Scientist: The target is a predicted metal-sulfur cluster biosynthetic enzyme (MinD N-terminal domain family) from Methanopyri, possibly just one domain of it.

Target sequence: MPSEEEVLKELKKVKDPHTGLDIVSMRLVEEVNADEENIEVVVRPTNPFCPSALMIVEQVKATLESAFEGVNVDVKLVGHVLTEEEE

Starting nanobody, numbered sequentially: QVQLVESGGGLVQAGGSLRLSCAASGYTSSIDATGWYRQAPGKERELVAGINSRGSRTYYADSVKGRFTISRDNAKNTVYLQMNSLKPEDTAVYYCAALEQRRGLNVYWGQGTQVTVSS

In silico complex, binder last:
């Protein structure tokens, strides 16, 4: 059964290609919710123009889907200029 | 599945113009936003411009604001980048990327098109 601790451990494998540091250490993981059927992860880049943001969220999804077979993985990118909604 | 194909790159003298196209095919109705990125040799890929699926919101990096215009033609499923007043520092491989998030996160990248601006 996936736990938030186990999810965060797996997310440490995901590195920002610019810094070489894992995204958990960089505080890019804003939210993790996990249960037997679902993992939800919210990623927020350190600035809204982060060039690596799309590559990072792709890797987050792939890493968690590989580690937790049979669990629905939902990744959301927030705080990026391409994802900000109009007011 | 969505496939993206860039075109319109080439060699141009400084001060000149180019128009890049990003043609999307497949299930394109799920795309929420499209962006143009560029990567110069030895540098990291950077976001240049972006547009949402409705065309009501655009973004430009400070380095291109006032010179580049992003637009879309929904009938052709194509996003354009009009690049005017080109400078040698605009030389890079330009990539389009499409983001869908409403039905689960997916990111689609094109193959890239070379833009070279001679001085």
């Amino acid at each position: 059964m996936p736990s938030e601790e186990e999810v965060l451990k797996e997310l440490k494998k995901v590195k920002d290609p610019h810094t070489g540091l894992d995204i958990v250490s960089m505080r890019l993981v804003e939210e993790v919710n996990a249960d037997e059927e679902n993992i939800e992860v919210v990623v927020r880049p350190t600035n809204p123009f982060c060039p690596s943001a799309l590559m990072i969220v792709e890797q987050v999804k792939a890493t968690l889907e590989s580690a937790f077979e049979g669990v629905n993985v939902d990744v959301k990118l927030v705080g990026h200029v391409l994802t900000e909604e109009e007011e | 599945q969505v496939q993206l194909v860039e075109s319109g790159g080439g060699l141009v003298q400084a001060g000149g113009s180019l128009r890049l196209s990003c043609a999307a095919s497949g299930y394109t109705s799920s795309i929420d936003a499209t962006g143009w990125y560029r990567q110069a040799p030895g540098k990291e890929r950077e976001l240049v411009a972006g547009i949402n699926s409705r065309g009501s919101r655009t973004y430009y990096a400070d380095s291109v604001k006032g010179r580049f215009t992003i637009s879309r033609d929904n009938a052709k499923n194509t996003v354009y980048l009009q690049m005017n007043s080109l400078k040698p520092e605009d030389t890079a491989v330009y990539y389009c990327a499409a983001l869908e998030q409403r039905r689960g996160l997916n990111v689609y990248w094109g193959q890239g098109t070379q833009v070279t601006v001679s001085s």

Colleague: Every structure and effect here is computed, and none has been confirmed by experiment.

Scientist: What does p.Ala97Val do in the binder's CDR3?

Colleague: It is predicted to be harmless, but no help. Alanine only grazes Leu54 on a target helix, while the larger valine rests against it. The extra hydrophobic contact brings no clear gain, so Ala97 stays.

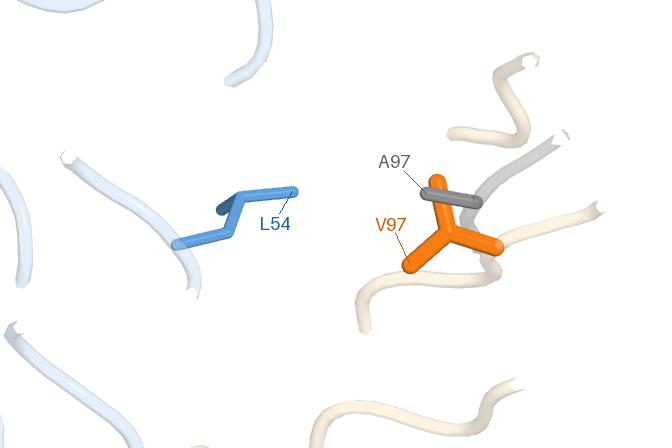
The p.Ala97Val site beside target Leu54, with the old side chain gray, the new one orange and target residues blue. The close-ups each come from a single predicted structure, whose polar contacts are dashed; only those that persist from model to model count as bonds in the text.

Scientist: And p.Leu105Asp, further along CDR3?

Colleague: Predicted affinity decreases. Leucine lies against target Val57 and Val75, and its backbone hydrogen-bonds to target Lys61. With aspartate, the binder cannot be placed reliably. A charge probably suits that greasy patch poorly, and the leucine is kept.

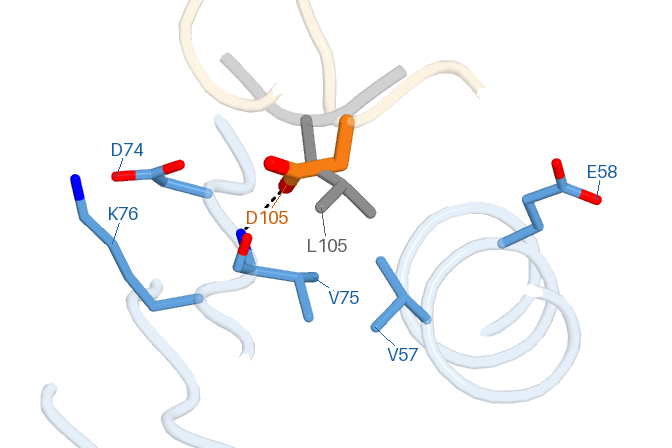
The p.Leu105Asp site with target Val57, Glu58, Asp74, Val75 and Lys76.

Scientist: How about p.Gln101Val/p.Asn106Arg, both in CDR3?

Colleague: The pair scores below the incumbent. Gln101 contacts Lys76 and Leu77 on a target strand and hydrogen-bonds to the Leu77 backbone, whereas Asn106 just brushes target Lys61. Valine's side chain cannot make that bond, but the variant's pose is uncertain and neither mutation can be singled out.

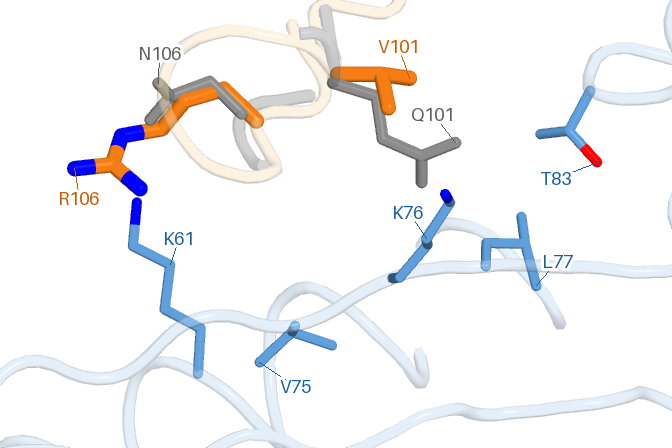
The p.Gln101Val/p.Asn106Arg variant laid onto the earlier pose, with target Lys61, Lys76, Leu77 and Thr83.

Scientist: What happens with p.Asp32Asn in CDR1?

Colleague: It comes out ahead in the prediction and becomes the incumbent. Neither residue touches the target consistently, so the effect of removing the charge looks indirect. Binder Leu99 picks up target Leu82, and Gln101 picks up Thr83. Leu105 trades its bond to Lys61 for a backbone-to-backbone hydrogen bond with target Val75, while binder Arg57 lets go of Glu84.

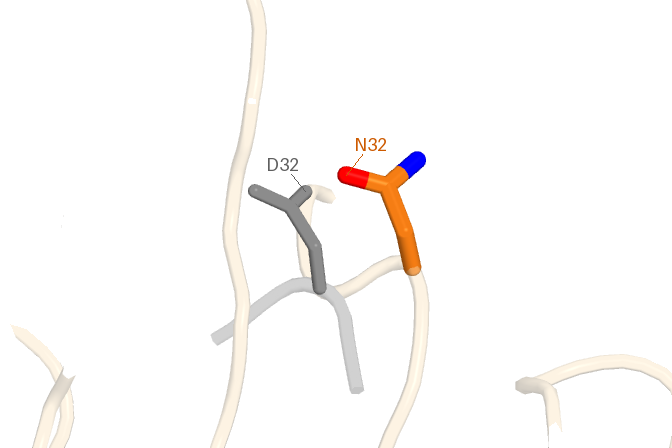
The p.Asp32Asn site, with no target residue close enough to be drawn.

Scientist: Back in CDR3, what about p.Arg103Gly/p.Leu105Val?

Colleague: That is a poorer predicted binder, so it is dropped. Arg103 only skims target Asp74 and Lys76, but Leu105 nestles against Val57 and Leu77 while bonding to Val75. The variant has no dependable pose. Valine may be too short, or glycine may loosen the loop; this trial cannot separate the two.

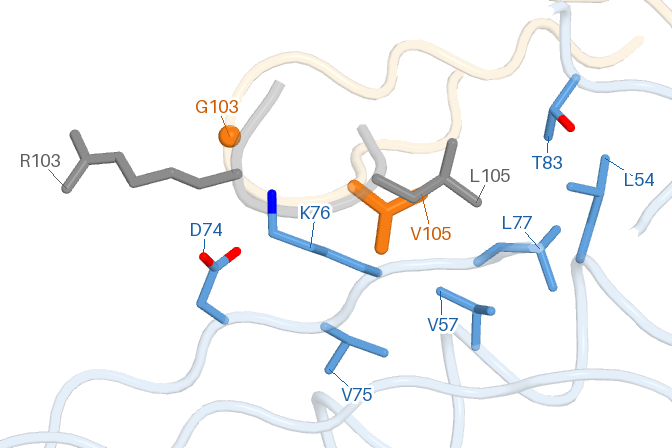
The p.Arg103Gly/p.Leu105Val sites with target Val57, Asp74, Val75, Lys76 and Leu77.

Scientist: And p.Gln101Val by itself?

Colleague: It scores far below the incumbent. Glutamine touches target Lys76, Leu77 and Thr83 and bonds to the Leu77 backbone, while valine leaves the binder's placement unresolved. That suggests the glutamine's reach and amide help anchor CDR3.

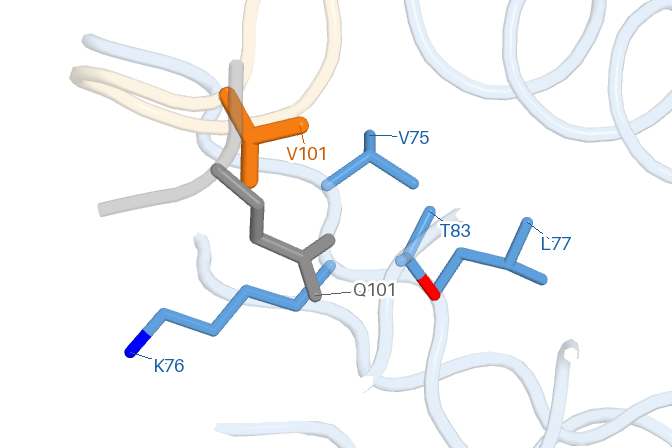
The p.Gln101Val site with target Val75, Lys76, Leu77 and Thr83.

Scientist: What does p.Thr34Asp do in CDR1?

Colleague: Predicted affinity is essentially unchanged. Both residues are at the fringe of target Leu82, perhaps too peripheral for the charge to matter. Binder Trp109 gains a contact with target Glu58, but the incumbent stands.

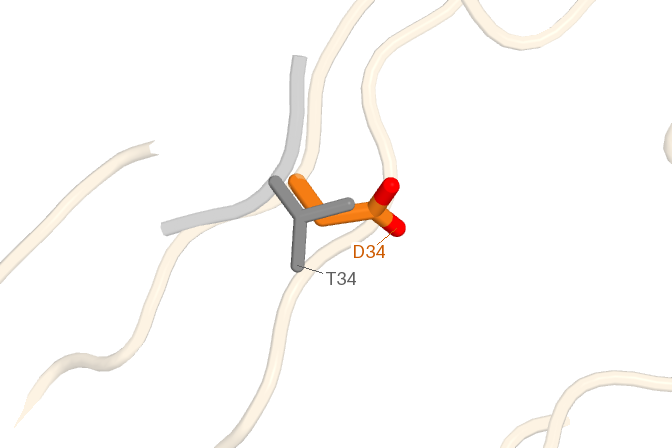
The p.Thr34Asp site, with no target residue near enough to show.

Scientist: How does p.Gly104Ala fare in CDR3?

Colleague: It is predicted to be helpful and is carried forward. Glycine hardly meets the target strand from Asp74 to Lys76, whereas alanine sits against Asp74. Binder framework residues Tyr37 and Trp109 also gain target Met55. The methyl group may fill a small gap and steady the loop.

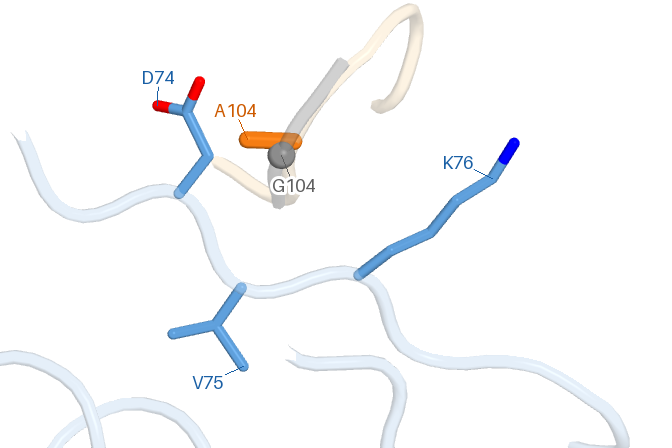
The p.Gly104Ala site with target Asp74, Val75 and Lys76.

Scientist: And p.Tyr59Met in CDR2?

Colleague: It scores level with the incumbent and is not adopted. Methionine keeps tyrosine's contacts with target loop residues Phe49 and Val81 and adds Leu82. Meanwhile, binder Glu44, Leu47 and Trp109 lose Pro17, Leu82 and Met55, respectively. The aromatic ring appears dispensable.

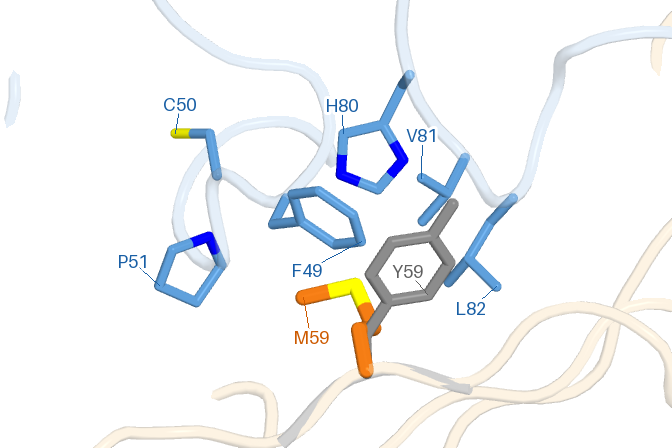
The p.Tyr59Met site, with the old binder laid onto the new pose, near target Phe49, Val81 and Leu82.

Scientist: What about p.Leu99Thr in CDR3?

Colleague: Predicted affinity increases sharply, making this the incumbent. Leucine contacts target Leu54 and Leu82. Threonine keeps Leu54 and hydrogen-bonds to the Leu82 backbone, although binder Leu47 loses touch with Leu82. Threonine probably fits because it offers both a methyl for the hydrophobic surface and a hydroxyl for the polar backbone.

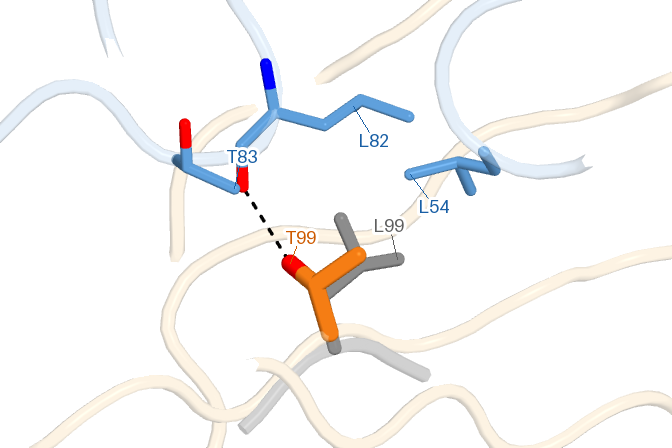
The p.Leu99Thr site with target Leu54, Leu82 and Thr83.

Scientist: And p.Arg103Pro/p.Ala104Gly in the same loop?

Colleague: The pair comes out far behind in the prediction. In the incumbent, Arg103 forms salt bridges with target Glu40 and Asp74, and Ala104 touches Asp74. Proline and glycine make only glancing contact with the strand. Binder Leu47 also loses its contact and backbone bond with target Pro51, and Ser56 its bond to Glu86. Lost charge pairing, altered loop shape and undoing the alanine could all contribute.

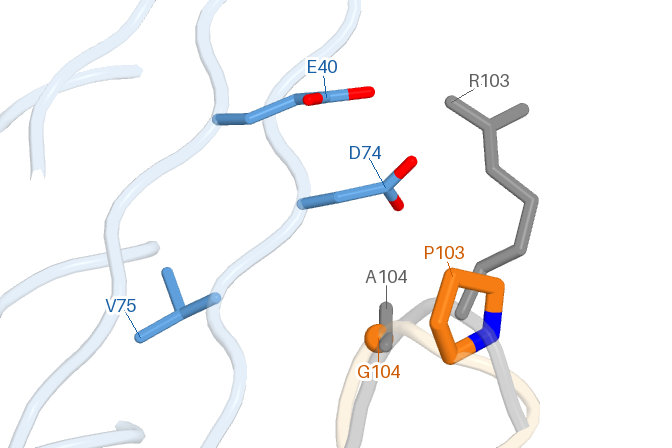
The p.Arg103Pro/p.Ala104Gly sites with target Glu40, Asp74 and Val75.

Scientist: How does p.Gln101Val do now that Thr99 is in place?

Colleague: It scores below this incumbent too. Valine retains target Thr83 but loses Lys76 and the hydrogen bond to Leu77. Binder Leu105 gains Thr83, which apparently does not compensate.

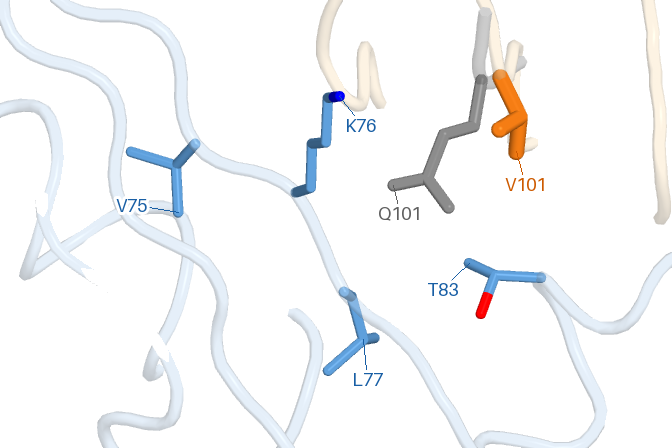
The p.Gln101Val site in the Thr99 background, with target Lys76, Leu77 and Thr83.

Scientist: What about p.Gln101His?

Colleague: It is a much poorer predicted binder. Histidine preserves the contacts with target Lys76 and Thr83 and even the bond to Leu77, so the local contacts do not explain the drop. Further away, binder Leu47 releases Pro51 and Ser56 releases Glu86. Perhaps the ring seats the binder differently; the hydrogen bond alone seems insufficient.

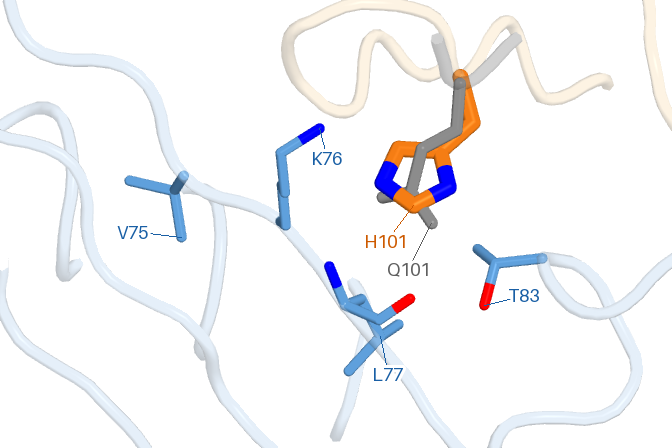
The p.Gln101His site with target Val75, Lys76, Leu77 and Thr83.

Scientist: And p.Gln101Glu/p.Asn106Ser?

Colleague: Together they are predicted to be very harmful. Glutamate loses target Lys76 and the Leu77 bond and scarcely reaches Thr83, while neither residue at binder position 106 makes lasting contact. Binder Ser53 gains bonds to Glu85 and Leu105 gains Thr83, but Tyr37 loses Met55 and Leu47 its bond to Pro51. Glutamate lacks glutamine's hydrogen-bond donor, a plausible cause, though the serine's share is unknown.

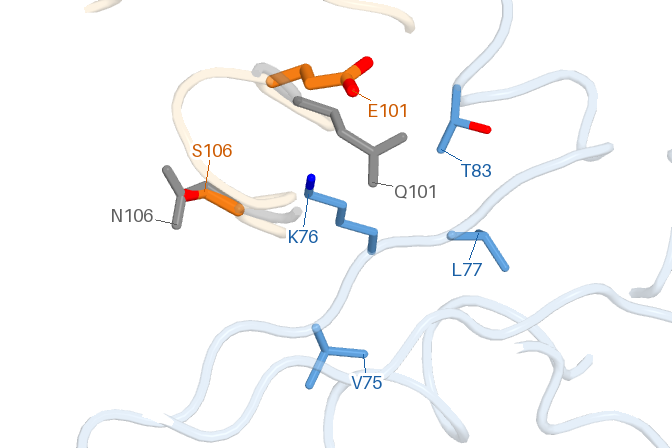
The p.Gln101Glu/p.Asn106Ser variant near target Val75, Lys76, Leu77 and Thr83.

Scientist: What does p.Leu105Lys do?

Colleague: Predicted affinity decreases steeply. Leucine sits against target Val57 and Leu77 with its backbone bonded to Val75, and lysine yields no trustworthy pose. Since aspartate also scores lower, this hydrophobic patch seems to disfavor either charge.

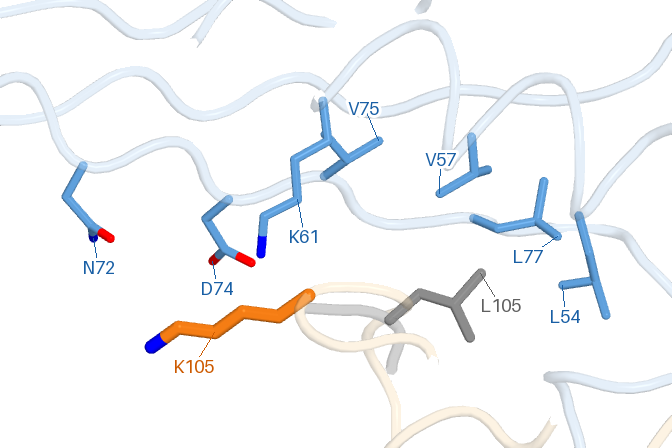
The p.Leu105Lys site with target Val57, Lys61, Val75 and Leu77.

Scientist: How about p.Arg57Tyr in CDR2?

Colleague: It comes out behind in the prediction, so arginine stays. Arg57 lies against target Glu86, whereas tyrosine contacts Val81 instead, and binder Leu47 loses its backbone bond to Pro51. A positive side chain probably suits the target's run of glutamates better.

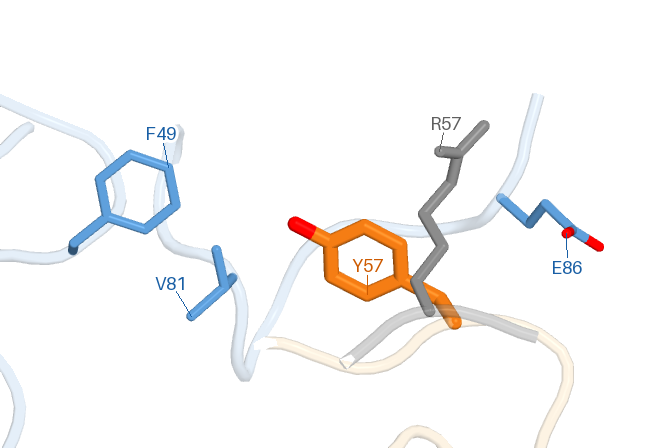
The p.Arg57Tyr site with target Phe49, Val81 and Glu86.

Scientist: And p.Ala33Gly/p.Tyr59Ser, in CDR1 and CDR2?

Colleague: The pair scores above the incumbent and replaces it. Alanine rests on target Leu82, which glycine only brushes, but binder Thr99 now presses against that leucine. Serine retains tyrosine's contacts with target Phe49 and Val81. Smaller side chains may let the surfaces settle together, though neither mutation can be credited alone.

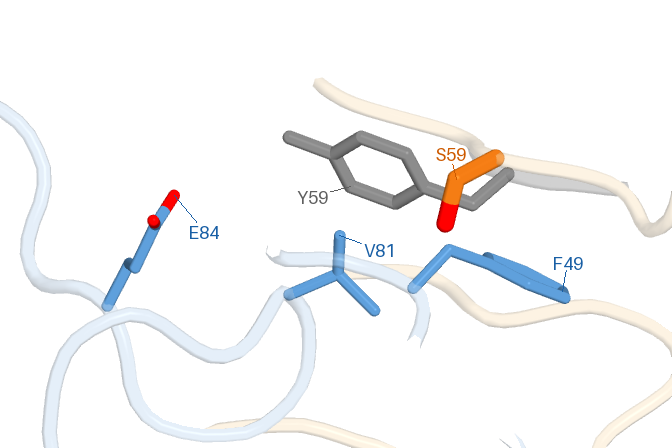
The p.Tyr59Ser site with target Phe49, Val81 and Glu84.

Scientist: Which design is best overall?

Colleague: The one carrying p.Asp32Asn/p.Ala33Gly/p.Tyr59Ser/p.Leu99Thr/p.Gly104Ala. It is a far better predicted binder than the starting nanobody, and its interface is modelled with confidence.

Final sequence: QVQLVESGGGLVQAGGSLRLSCAASGYTSSINGTGWYRQAPGKERELVAGINSRGSRTSYADSVKGRFTISRDNAKNTVYLQMNSLKPEDTAVYYCAATEQRRALNVYWGQGTQVTVSS

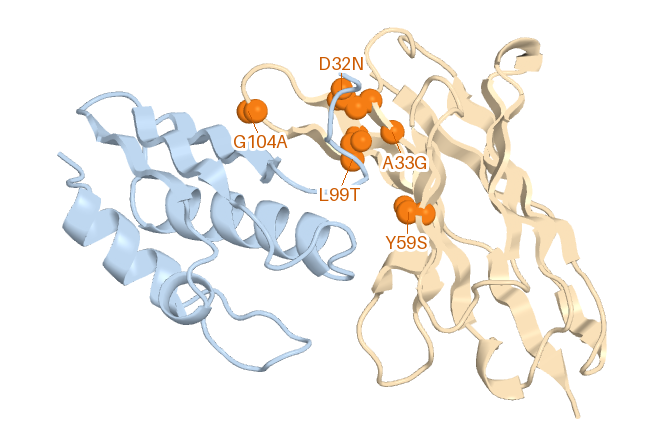
The whole final complex, with the target pale blue, the binder pale orange and side chains that differ from the start as orange spheres.

Scientist: So what does this target want from a binder?

Colleague: The predictions favor a CDR3 that combines hydrophobic contact with hydrogen bonds to the target's backbone. That means a small hydroxyl-bearing threonine at 99 for target Leu54 and Leu82, glutamine at 101 for Leu77, alanine at 104 beside Asp74, and leucine at 105 against Val57 and Leu77, with its backbone bonded to Val75.

Around that core, binder Tyr37, Val107 and Trp109 cover the target helix at Leu54, and Leu47 holds Phe49 and Pro51. Binder Arg54 and Arg57 form salt bridges with target Glu86 and Glu84, respectively. Neutral asparagine is favored over aspartate at binder position 32, and small residues at 33 and 59 are favored as a pair.

The predictions argue against a charge at binder position 105, any of the tested replacements for Gln101, tyrosine in place of Arg57, and proline and glycine together at 103 and 104. Extra hydrophobic contact alone, as at 97, brings no predicted gain.